The target is holo-[acyl-carrier-protein] synthase from Bacillota, an enzyme that activates acyl carrier protein for fatty acid synthesis. The site spans several of its helices and neighbouring loops, a surface that mixes charged and aromatic side chains. The binder is a nanobody with three binding loops, CDR1, CDR2 and CDR3. All structures and outcomes here come from computer predictions, and none has been confirmed by experiment.

Target sequence: MNGSVGMDLAEISRIRKAMENPRFLLEFFTESERAYITARHTPEQSAAGAWAAKEAFSKAVGTGVRGWSLREVEVLHDPLGQPVLRLHGRAAQQFSDYAFSLSISHTDTMAAAVVLAEKQGGK

Starting nanobody: QVQLVESGGGLVQPGGSLRLSCAASRSDIGFYAEGWYRQAPGKERESVASHRLLSPPTYADSVKGRFTISRDNAKNTVYLQMNSLKPEDTAVYYCTTRSGSSPGPSWGQGTQVTVSS

Structure prediction before any mutation:
């Protein structure tokens, strides 16, 4: 019953422009995320989805980026190609009693992400 | 590591203006003040203005039209321009930063804004 939802929309054109600076991907995405993004036919669409997911996560947990970093919230893909979140570092420690669900959708111009954060522990 | 220094608070009469500053130790695109929060005595800390990377700024309803967030890249500083101040704006104001690669700072001391006649 106690779940929190975060959502974010990212304009793909703004992400494309940010990607012109190579420090953008380096600063906010892990090596694994960057490898996935740069291998896509439309890298800016994939980057926008991952960015929206990180922002949706931040909204779902309600604390902003405090004591952990956005790179510690990884957007990976399972064997079926579905996006999943993996936390590491301080984010993993801080949210160790949570489970997360992620969904990403795109249009030609926008990426949207929704994150459901559910506290575990039986109460 | 990023350090944030809030400044610009003070005592001002109703209707007055103040400009808060938040200086960050790094100026690259991955680090800047993300927004401003405030906490009045006996109340919970609340968001005042947020400037999410790659999105337009947003504002709490209570400050829309009166407050403006802006950035001076040459000074690596983010500002909150507060106009038409009211007694209910009295609070300690804190800035936050968004970090991609390192933990963001903890809440600092903030800067006190007092609006009283």
């Amino acid at each position: 019953m106690n779940g929190s939802v975060g959502m974010d929309l990212a304009e793909i054109s703004r992400i494309r422009k940010a990607m012109e600076n190579p420090r953008f991907l380096l600063e906010f995405f892990t090596e694994s995320e960057r490898a996935y993004i740069t291998a896509r036919h439309t890298p800016e669409q994939s980057a926008a989805g991952a960015w929206a997911a990180k922002e949706a996560f931040s909204k779902a947990v309600g604390t902003g980026v405090r004591g952990w970093s956005l790179r510690e919230v990884e957007v990976l893909h399972d064997p079926l190609g579905q996006p999943v979140l993996r936390l590491h570092g301080r984010a993993a420690q801080q949210f160790s009693d949570y489970a997360f669900s992620l969904s990403i959708s795109h249009t030609d111009t926008m990426a949207a992400a929704v994150v459901l954060a559910e506290k575990q522990g039986g109460k | 590591q990023v350090q944030l220094v809030e400044s610009g608070g003070g005592l001002v009469q109703p209707g007055g203006s103040l400009r808060l500053s938040c200086a960050a130790s790094r100026s690259d695109i991955g680090f800047y003040a993300e927004g401003w929060y405030r906490q009045a005595p006996g109340k919970e800390r609340e968001s005042v203005a947020s400037h999410r990377l790659l999105s337009p700024p947003t504002y709490a309803d209570s400050v829309k039209g009166r407050f403006t967030i802006s950035r001076d890249n040459a000074k690596n500083t983010v500002y909150l321009q507060m106009n038409s101040l009211k007694p209910e704006d009295t609070a300690v104001y804190y800035c936050t930063t968004r970090s991609g690669s390192s933990p963001g700072p903890s809440w600092g001391q903030g800067t006190q804004v007092t609006v009283s006649s």

Residues are numbered sequentially along each chain, not by an antibody scheme. Every mutation is in the nanobody, and each trial is compared with the parent sequence, the best design up to that point.

## Trial 1: G100N and S101Y

The starting nanobody has no reliable placement on the target, so Gly100 and Ser101 in CDR3 have no known partners. What do an amide and an aromatic ring do here?

Prediction: Binding is less likely, by the model. The placement stays uncertain, leaving no contacts to explain why, and both mutations are dropped.

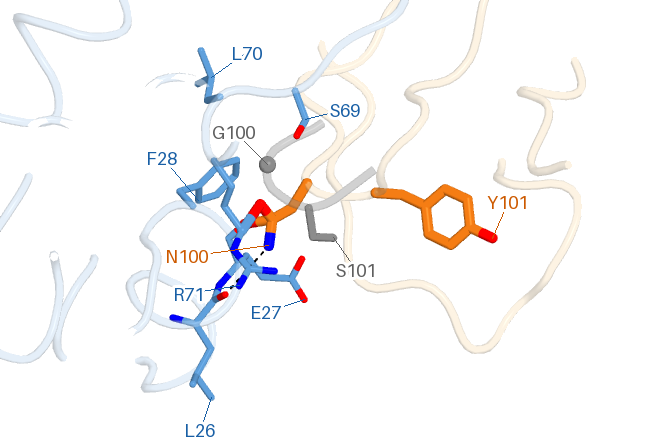
G100N and S101Y with target Glu27, Ser69 and Arg71; in close-ups, old side chains are gray, new ones orange and target residues blue. Here and below, any dashes link polar atoms that lie close in one sampled model; a bond that most other predictions lack is treated as absent in the text.

## Trial 2: L54Y and G100D

Neither Leu54 in CDR2 nor Gly100 has defined contacts yet. How does the nanobody fare with tyrosine and aspartate?

Prediction: Predicted affinity is lower. No dependable pose emerges to suggest a cause, and the starting sequence stays.

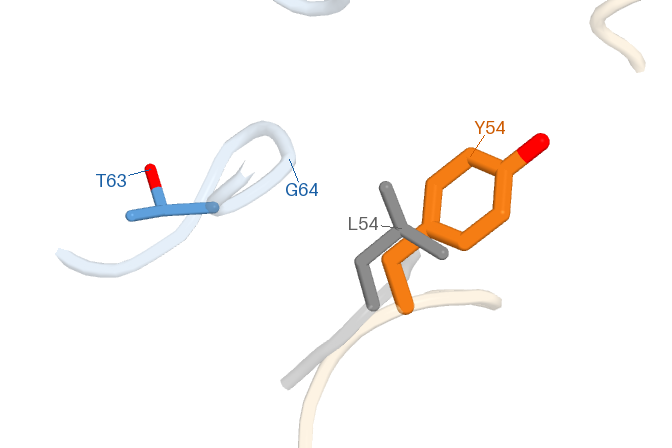
L54Y with target Thr63 and Gly64, the old binder laid onto the new pose.

## Trial 3: I29Q and R52V

Ile29 in CDR1 and Arg52 in CDR2 also lack established partners. What if the first turns polar and the second hydrophobic?

Prediction: The modelled interface deteriorates. With the pose still unsettled, the reason is unclear, and neither mutation is kept.

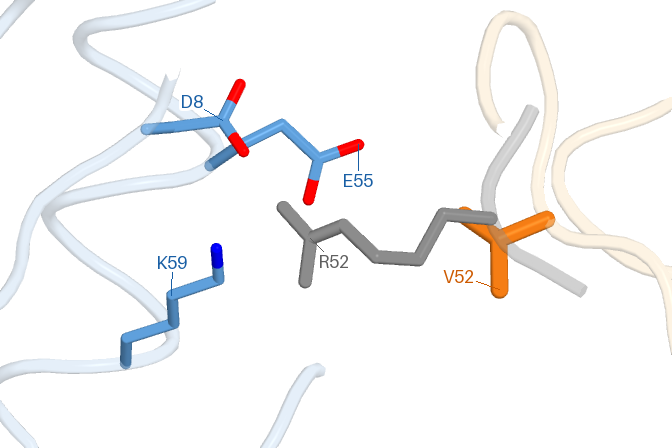
R52V with target Asp8, Glu55 and Lys59.

## Trial 4: L54F and S102E

Leu54 becomes phenylalanine, and Ser102 in CDR3, likewise without known contacts, becomes glutamate. What follows?

Prediction: Predicted binding is improved, and a credible pose appears. Phe54 nestles against target Ala10, Arg14, Ile15, Ala18, Phe24 and Trp51, with a backbone hydrogen bond to Glu11. Glu102 only grazes target Trp68 and Ser69. A flat, nonpolar ring plausibly suits this largely hydrophobic patch, though the two mutations are not tested separately. Both enter the parent sequence.

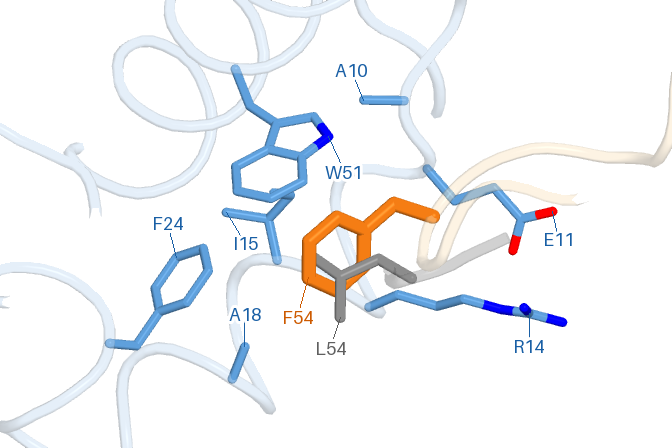
L54F with target Arg14, Ile15, Ala18, Phe24 and Trp51.

## Trial 5: S55G and S99T

Ser55 in CDR2 brushes target Asp8 and Leu9, while Ser99 in CDR3 shares a backbone hydrogen bond with target Leu70. Does removing one side chain and branching the other matter?

Prediction: The modelled interface improves, and both are kept. Gly55 lightly touches target Leu9 and Arg14, and Thr99 retains the backbone bond. Elsewhere, nanobody Tyr37 gains hydrogen bonds to the target backbone at Gly62 and Gly64, while nanobody Ile29 and Tyr32 lose contacts. These trades offer no clear explanation.

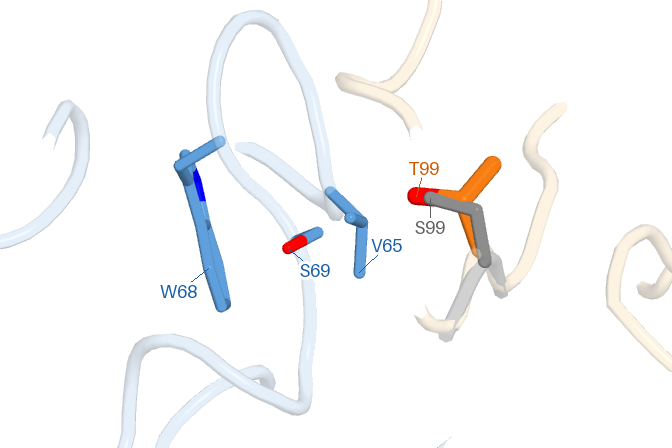
S99T with target Val65, Trp68 and Ser69.

## Trial 6: G104E

Gly104 in CDR3 forms backbone hydrogen bonds with target Gly67 and Trp68. What does an acidic side chain do here?

Prediction: Predicted affinity is higher. Glu104 trades those bonds for a salt bridge with target Arg90, and the pose shifts. Nanobody Gly30 now bonds to target Glu27, and nanobody Tyr32 regains target Trp51 and Glu55, although Ile29 and Tyr37 in the nanobody give up contacts. The charge pairing probably helps, perhaps together with the repositioning. G104E is carried forward.

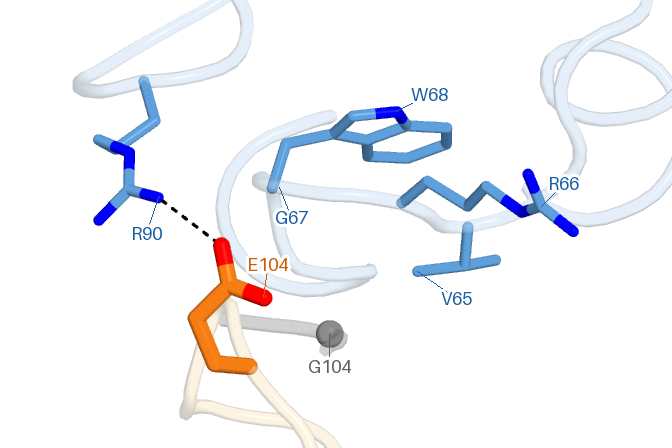
G104E with target Gly67, Trp68 and Arg90.

## Trial 7: I29L and R98S

Ile29 skims target Arg23 and Glu27. Arg98 in CDR3 lies against target Val65 and hydrogen-bonds to the backbone of Val65 and Trp68. How do leucine and serine compare?

Prediction: Predicted binding is sharply reduced. Neither new residue holds a consistent contact, and nanobody Gly30 loses its bond to target Glu27. Serine is probably too short to reach the target loop, though I29L may contribute. The parent sequence stands.

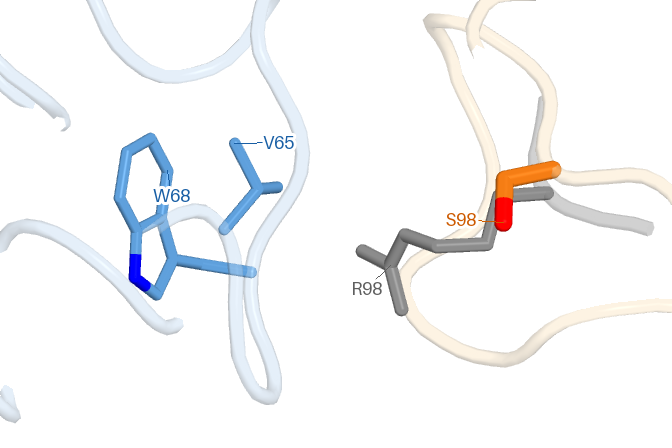
R98S with target Val65 and Trp68.

## Trial 8: F54L and T99R

Phe54 sits among target Arg14, Ile15, Ala18, Phe24 and Trp51, and in the current pose Thr99 hydrogen-bonds to target Glu27. What happens with leucine back at 54 and arginine at 99?

Prediction: The nanobody is much less likely to bind, by the model. Leu54 loses target Ala18 and a backbone hydrogen bond to Arg14. Arg99 forms a salt bridge with target Glu27 but approaches the positive Arg23, and nanobody Gly30 and Gly100 lose backbone bonds. Thinner packing, repulsion or both could be responsible. Neither mutation stays.

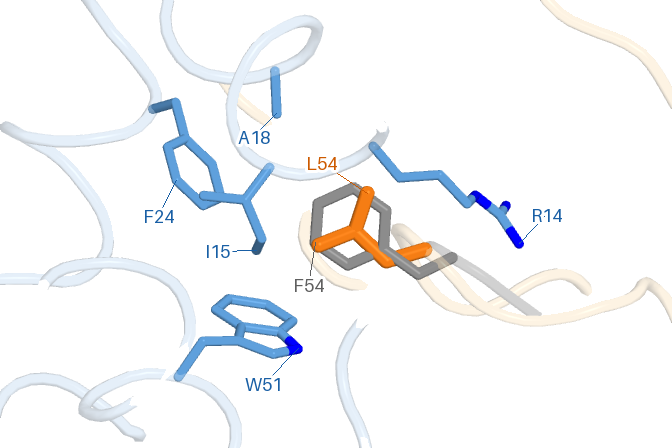
F54L with target Arg14, Ile15, Ala18, Phe24 and Trp51.

## Trial 9: D28P and G100V

Asp28 in CDR1 bonds through its backbone to target Arg23, as Gly100 does to target Glu27, Ser69, Leu70 and Arg71. What do proline and valine make of these positions?

Prediction: The modelled interface deteriorates badly, and the pose becomes unreliable. Proline has no backbone NH to donate, and valine may crowd a close backbone approach, so either could be the cause. Both are discarded.

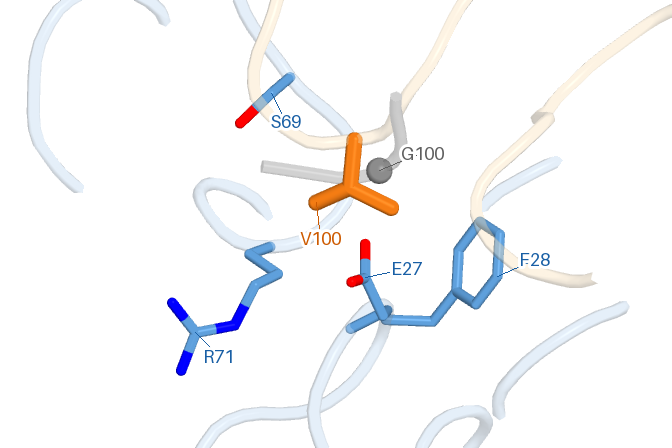
G100V with target Glu27, Phe28, Ser69 and Arg71.

## Trial 10: G30N and S101W

The backbone of Gly30 in CDR1 bonds to target Glu27. Ser101 bonds to Glu27 through both side chain and backbone, and also to target Ser69. How do asparagine and tryptophan fare?

Prediction: Predicted affinity is far lower, with no trustworthy pose left. Tryptophan may be unable to reproduce serine's short-range bonding, but its effect cannot be separated from that of G30N. The parent sequence is retained.

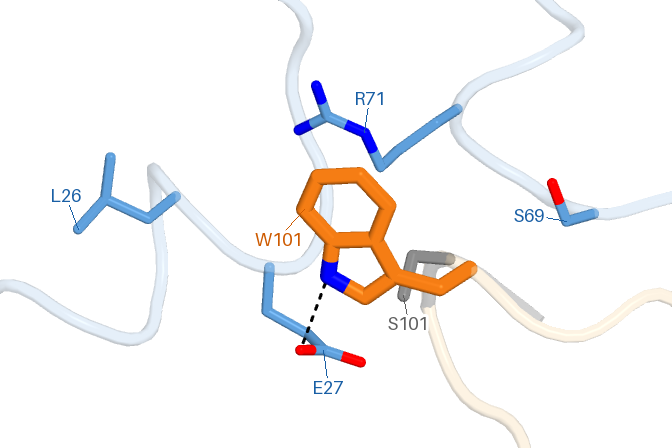
S101W with target Leu26, Glu27, Ser69 and Arg71.

## Trial 11: G30F and R98K

Gly30 offers target Glu27 only its backbone, and Arg98 holds target Val65 and Trp68. What do a ring at 30 and a different positive side chain at 98 bring?

Prediction: By the model, binding is more likely. Phe30 keeps the backbone bond and spreads over target Asn21, Arg23, Phe24, Glu27 and Phe28. Lys98 still rests on target Val65 and bonds to the Trp68 backbone, though the hydrogen bond to Val65 goes. The added aromatic packing is a plausible reason, but is not tested alone. Both mutations join the parent sequence.

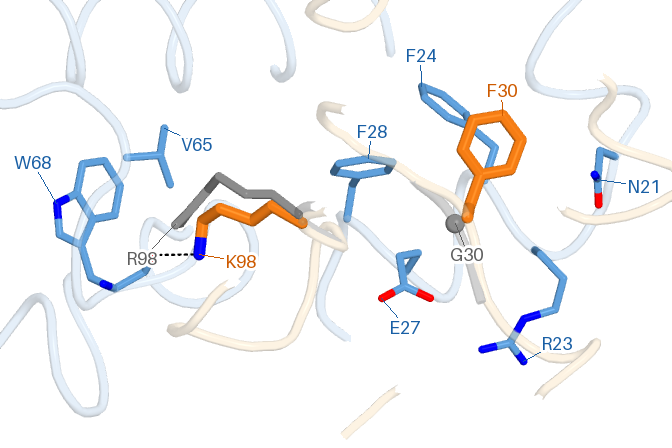
G30F and R98K with target Arg23, Phe24, Glu27, Phe28, Val65 and Trp68.

## Trial 12: I29E

Ile29 makes only glancing contact with target Arg23 and Glu27, one positive and one negative. What does glutamate do beside them?

Prediction: Predicted binding is reduced. Glu29 ends up near target Glu27, and nanobody Phe30 loses its backbone bond to that residue. Repulsion between the acids is the likely cause, and Ile29 stays.

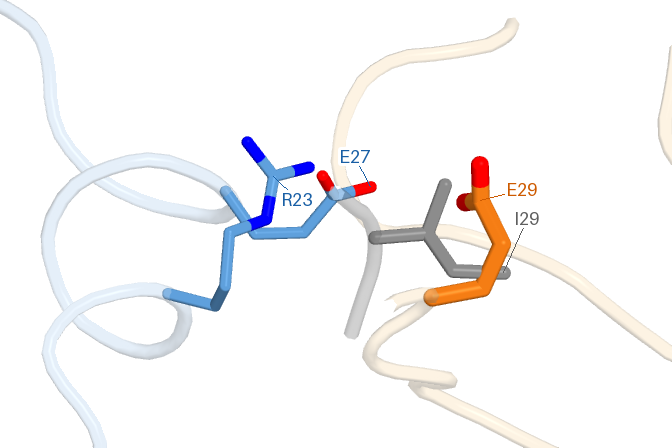
I29E with target Arg23 and Glu27.

## Trial 13: I29D and S101I

Ile29 sits at the fringe of target Arg23 and Glu27, while Ser101 hydrogen-bonds to target Glu27 and Ser69. What comes of a short acid at 29 and a hydrophobic residue at 101?

Prediction: The modelled interface deteriorates markedly. Asp29 merely brushes target Arg23. Ile101 keeps the Ser69 bond but leans on Glu27 without bonding to it. Nanobody Phe30, Thr99 and Gly100 also lose hydrogen bonds, and nanobody Arg26 nears target Arg23. Disruption of the polar network around Glu27 may explain the drop, with either mutation contributing. Both are rejected.

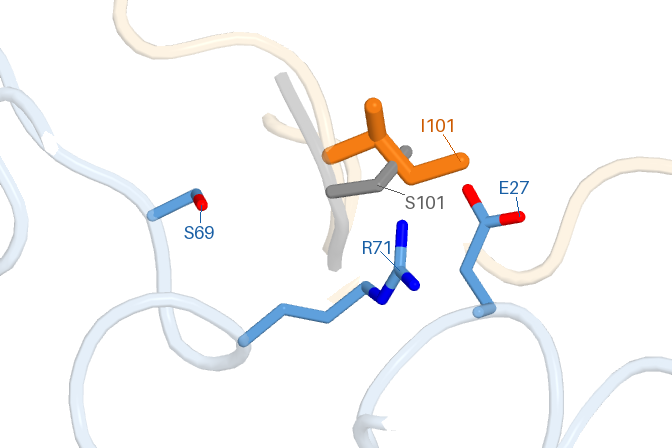
S101I with target Glu27, Ser69 and Arg71.

## Trial 14: F54Y

Phe54 is surrounded by target Arg14, Ile15, Ala18, Phe24 and Trp51. What difference does one added hydroxyl make?

Prediction: Predicted affinity is much lower, and the model can no longer place the nanobody with confidence. The patch probably lacks the room or the polar partner that a buried hydroxyl needs. Phe54 remains.

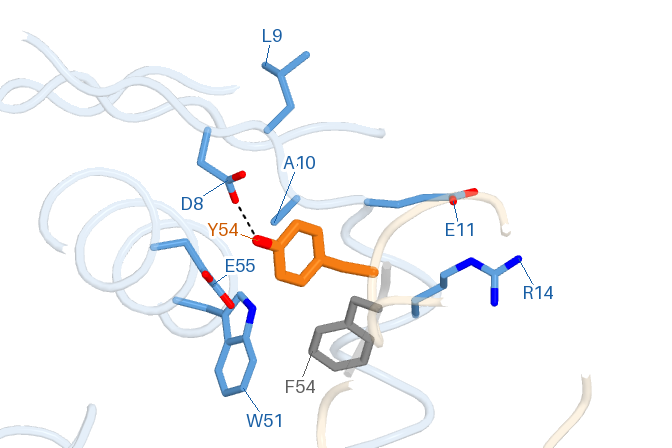
F54Y with target Glu11, Arg14, Trp51 and Glu55.

## Trial 15: D28I and S101R

Asp28 now only skirts target Arg23 and Glu27, and Ser101 bonds to target Glu27 and Ser69. How do isoleucine and arginine compare?

Prediction: Predicted binding is essentially unchanged. Ile28 finds no lasting contact. Arg101 forms a salt bridge with target Glu27 and bonds to Leu26 and Ser69, but lies against the positive Arg71. Nanobody Phe30 gains target Ala18 and loses Glu27, while nanobody Leu53 loses target Phe24. Gains and losses appear to cancel, and the parent sequence stays.

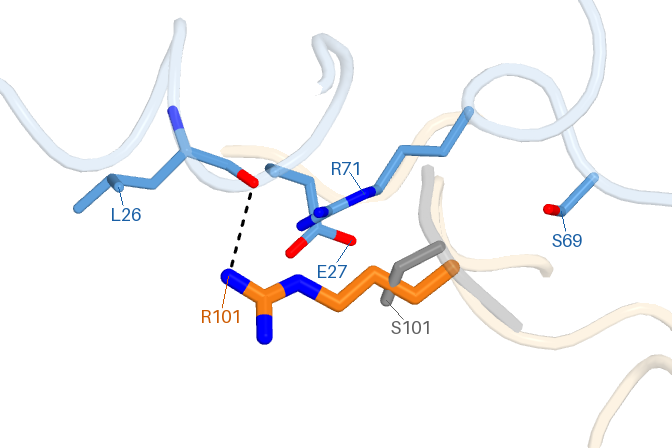
S101R with target Leu26, Glu27, Ser69 and Arg71.

## Trial 16: P56S and S101R

Pro56 in CDR2 has no regular contact with the target, while Ser101 engages target Glu27 and Ser69. What does arginine at 101 do when paired with serine at 56?

Prediction: Predicted affinity is about the same. Ser56 makes no steady contact either. Arg101 again pairs with target Glu27 beside Arg71, so repulsion may offset attraction. Nanobody Gly100 exchanges its bond to target Leu70 for one to Ser69. Neither mutation is adopted.

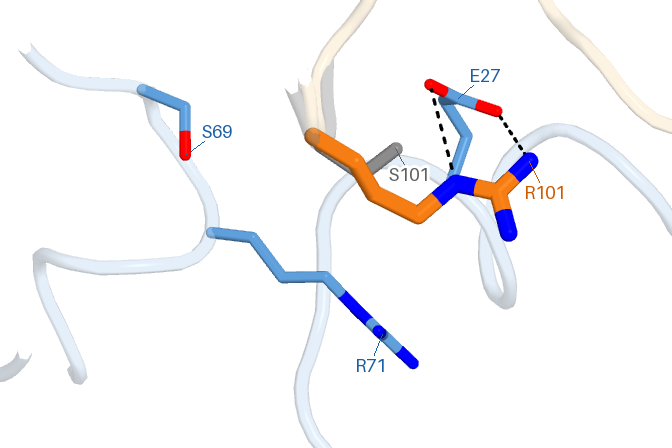
S101R with target Glu27, Ser69 and Arg71.

## The resulting design

The best design is the one from trial 11, carrying G30F, L54F, S55G, R98K, S99T, S102E and G104E. Its interface is confidently modelled, and its predicted binding is far better than the starting nanobody's.

Final nanobody: QVQLVESGGGLVQPGGSLRLSCAASRSDIFFYAEGWYRQAPGKERESVASHRLFGPPTYADSVKGRFTISRDNAKNTVYLQMNSLKPEDTAVYYCTTKTGSEPEPSWGQGTQVTVSS

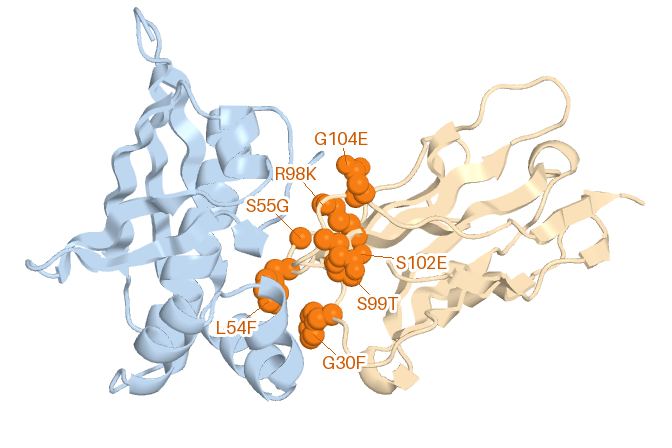
The final complex, with the target pale blue, the nanobody pale orange and side chains that differ from the start as orange spheres.

## What this target wants

The predictions favor aromatic and hydrophobic side chains against the target's helices. Nanobody Phe54 occupies the patch around target Ile15, Phe24 and Trp51, and Phe30 covers target Phe24 and Phe28. Nanobody Leu53 and Tyr32, never mutated here, add packing on target Phe28 and Trp51, with Tyr32 also bonding to Glu55.

In CDR3, they favor small residues at 99 to 101, where Thr99, Gly100 and Ser101 hydrogen-bond with target Glu27 and the backbone around Ser69 to Arg71. Arginine is tolerated at 101 without a predicted gain. A long, positive side chain at 98 reaches target Val65 and Trp68, nanobody Pro103 rests on target Gly67, Trp68 and Arg90, and an acid at 104 pairs with that arginine.

The clearest things to avoid are tyrosine at 54 and glutamate at 29, each of which reduces predicted binding on its own. Paired mutations also argue, less directly, against serine at 98, arginine at 99, any of the tested replacements for Gly100, and large hydrophobic residues at 101.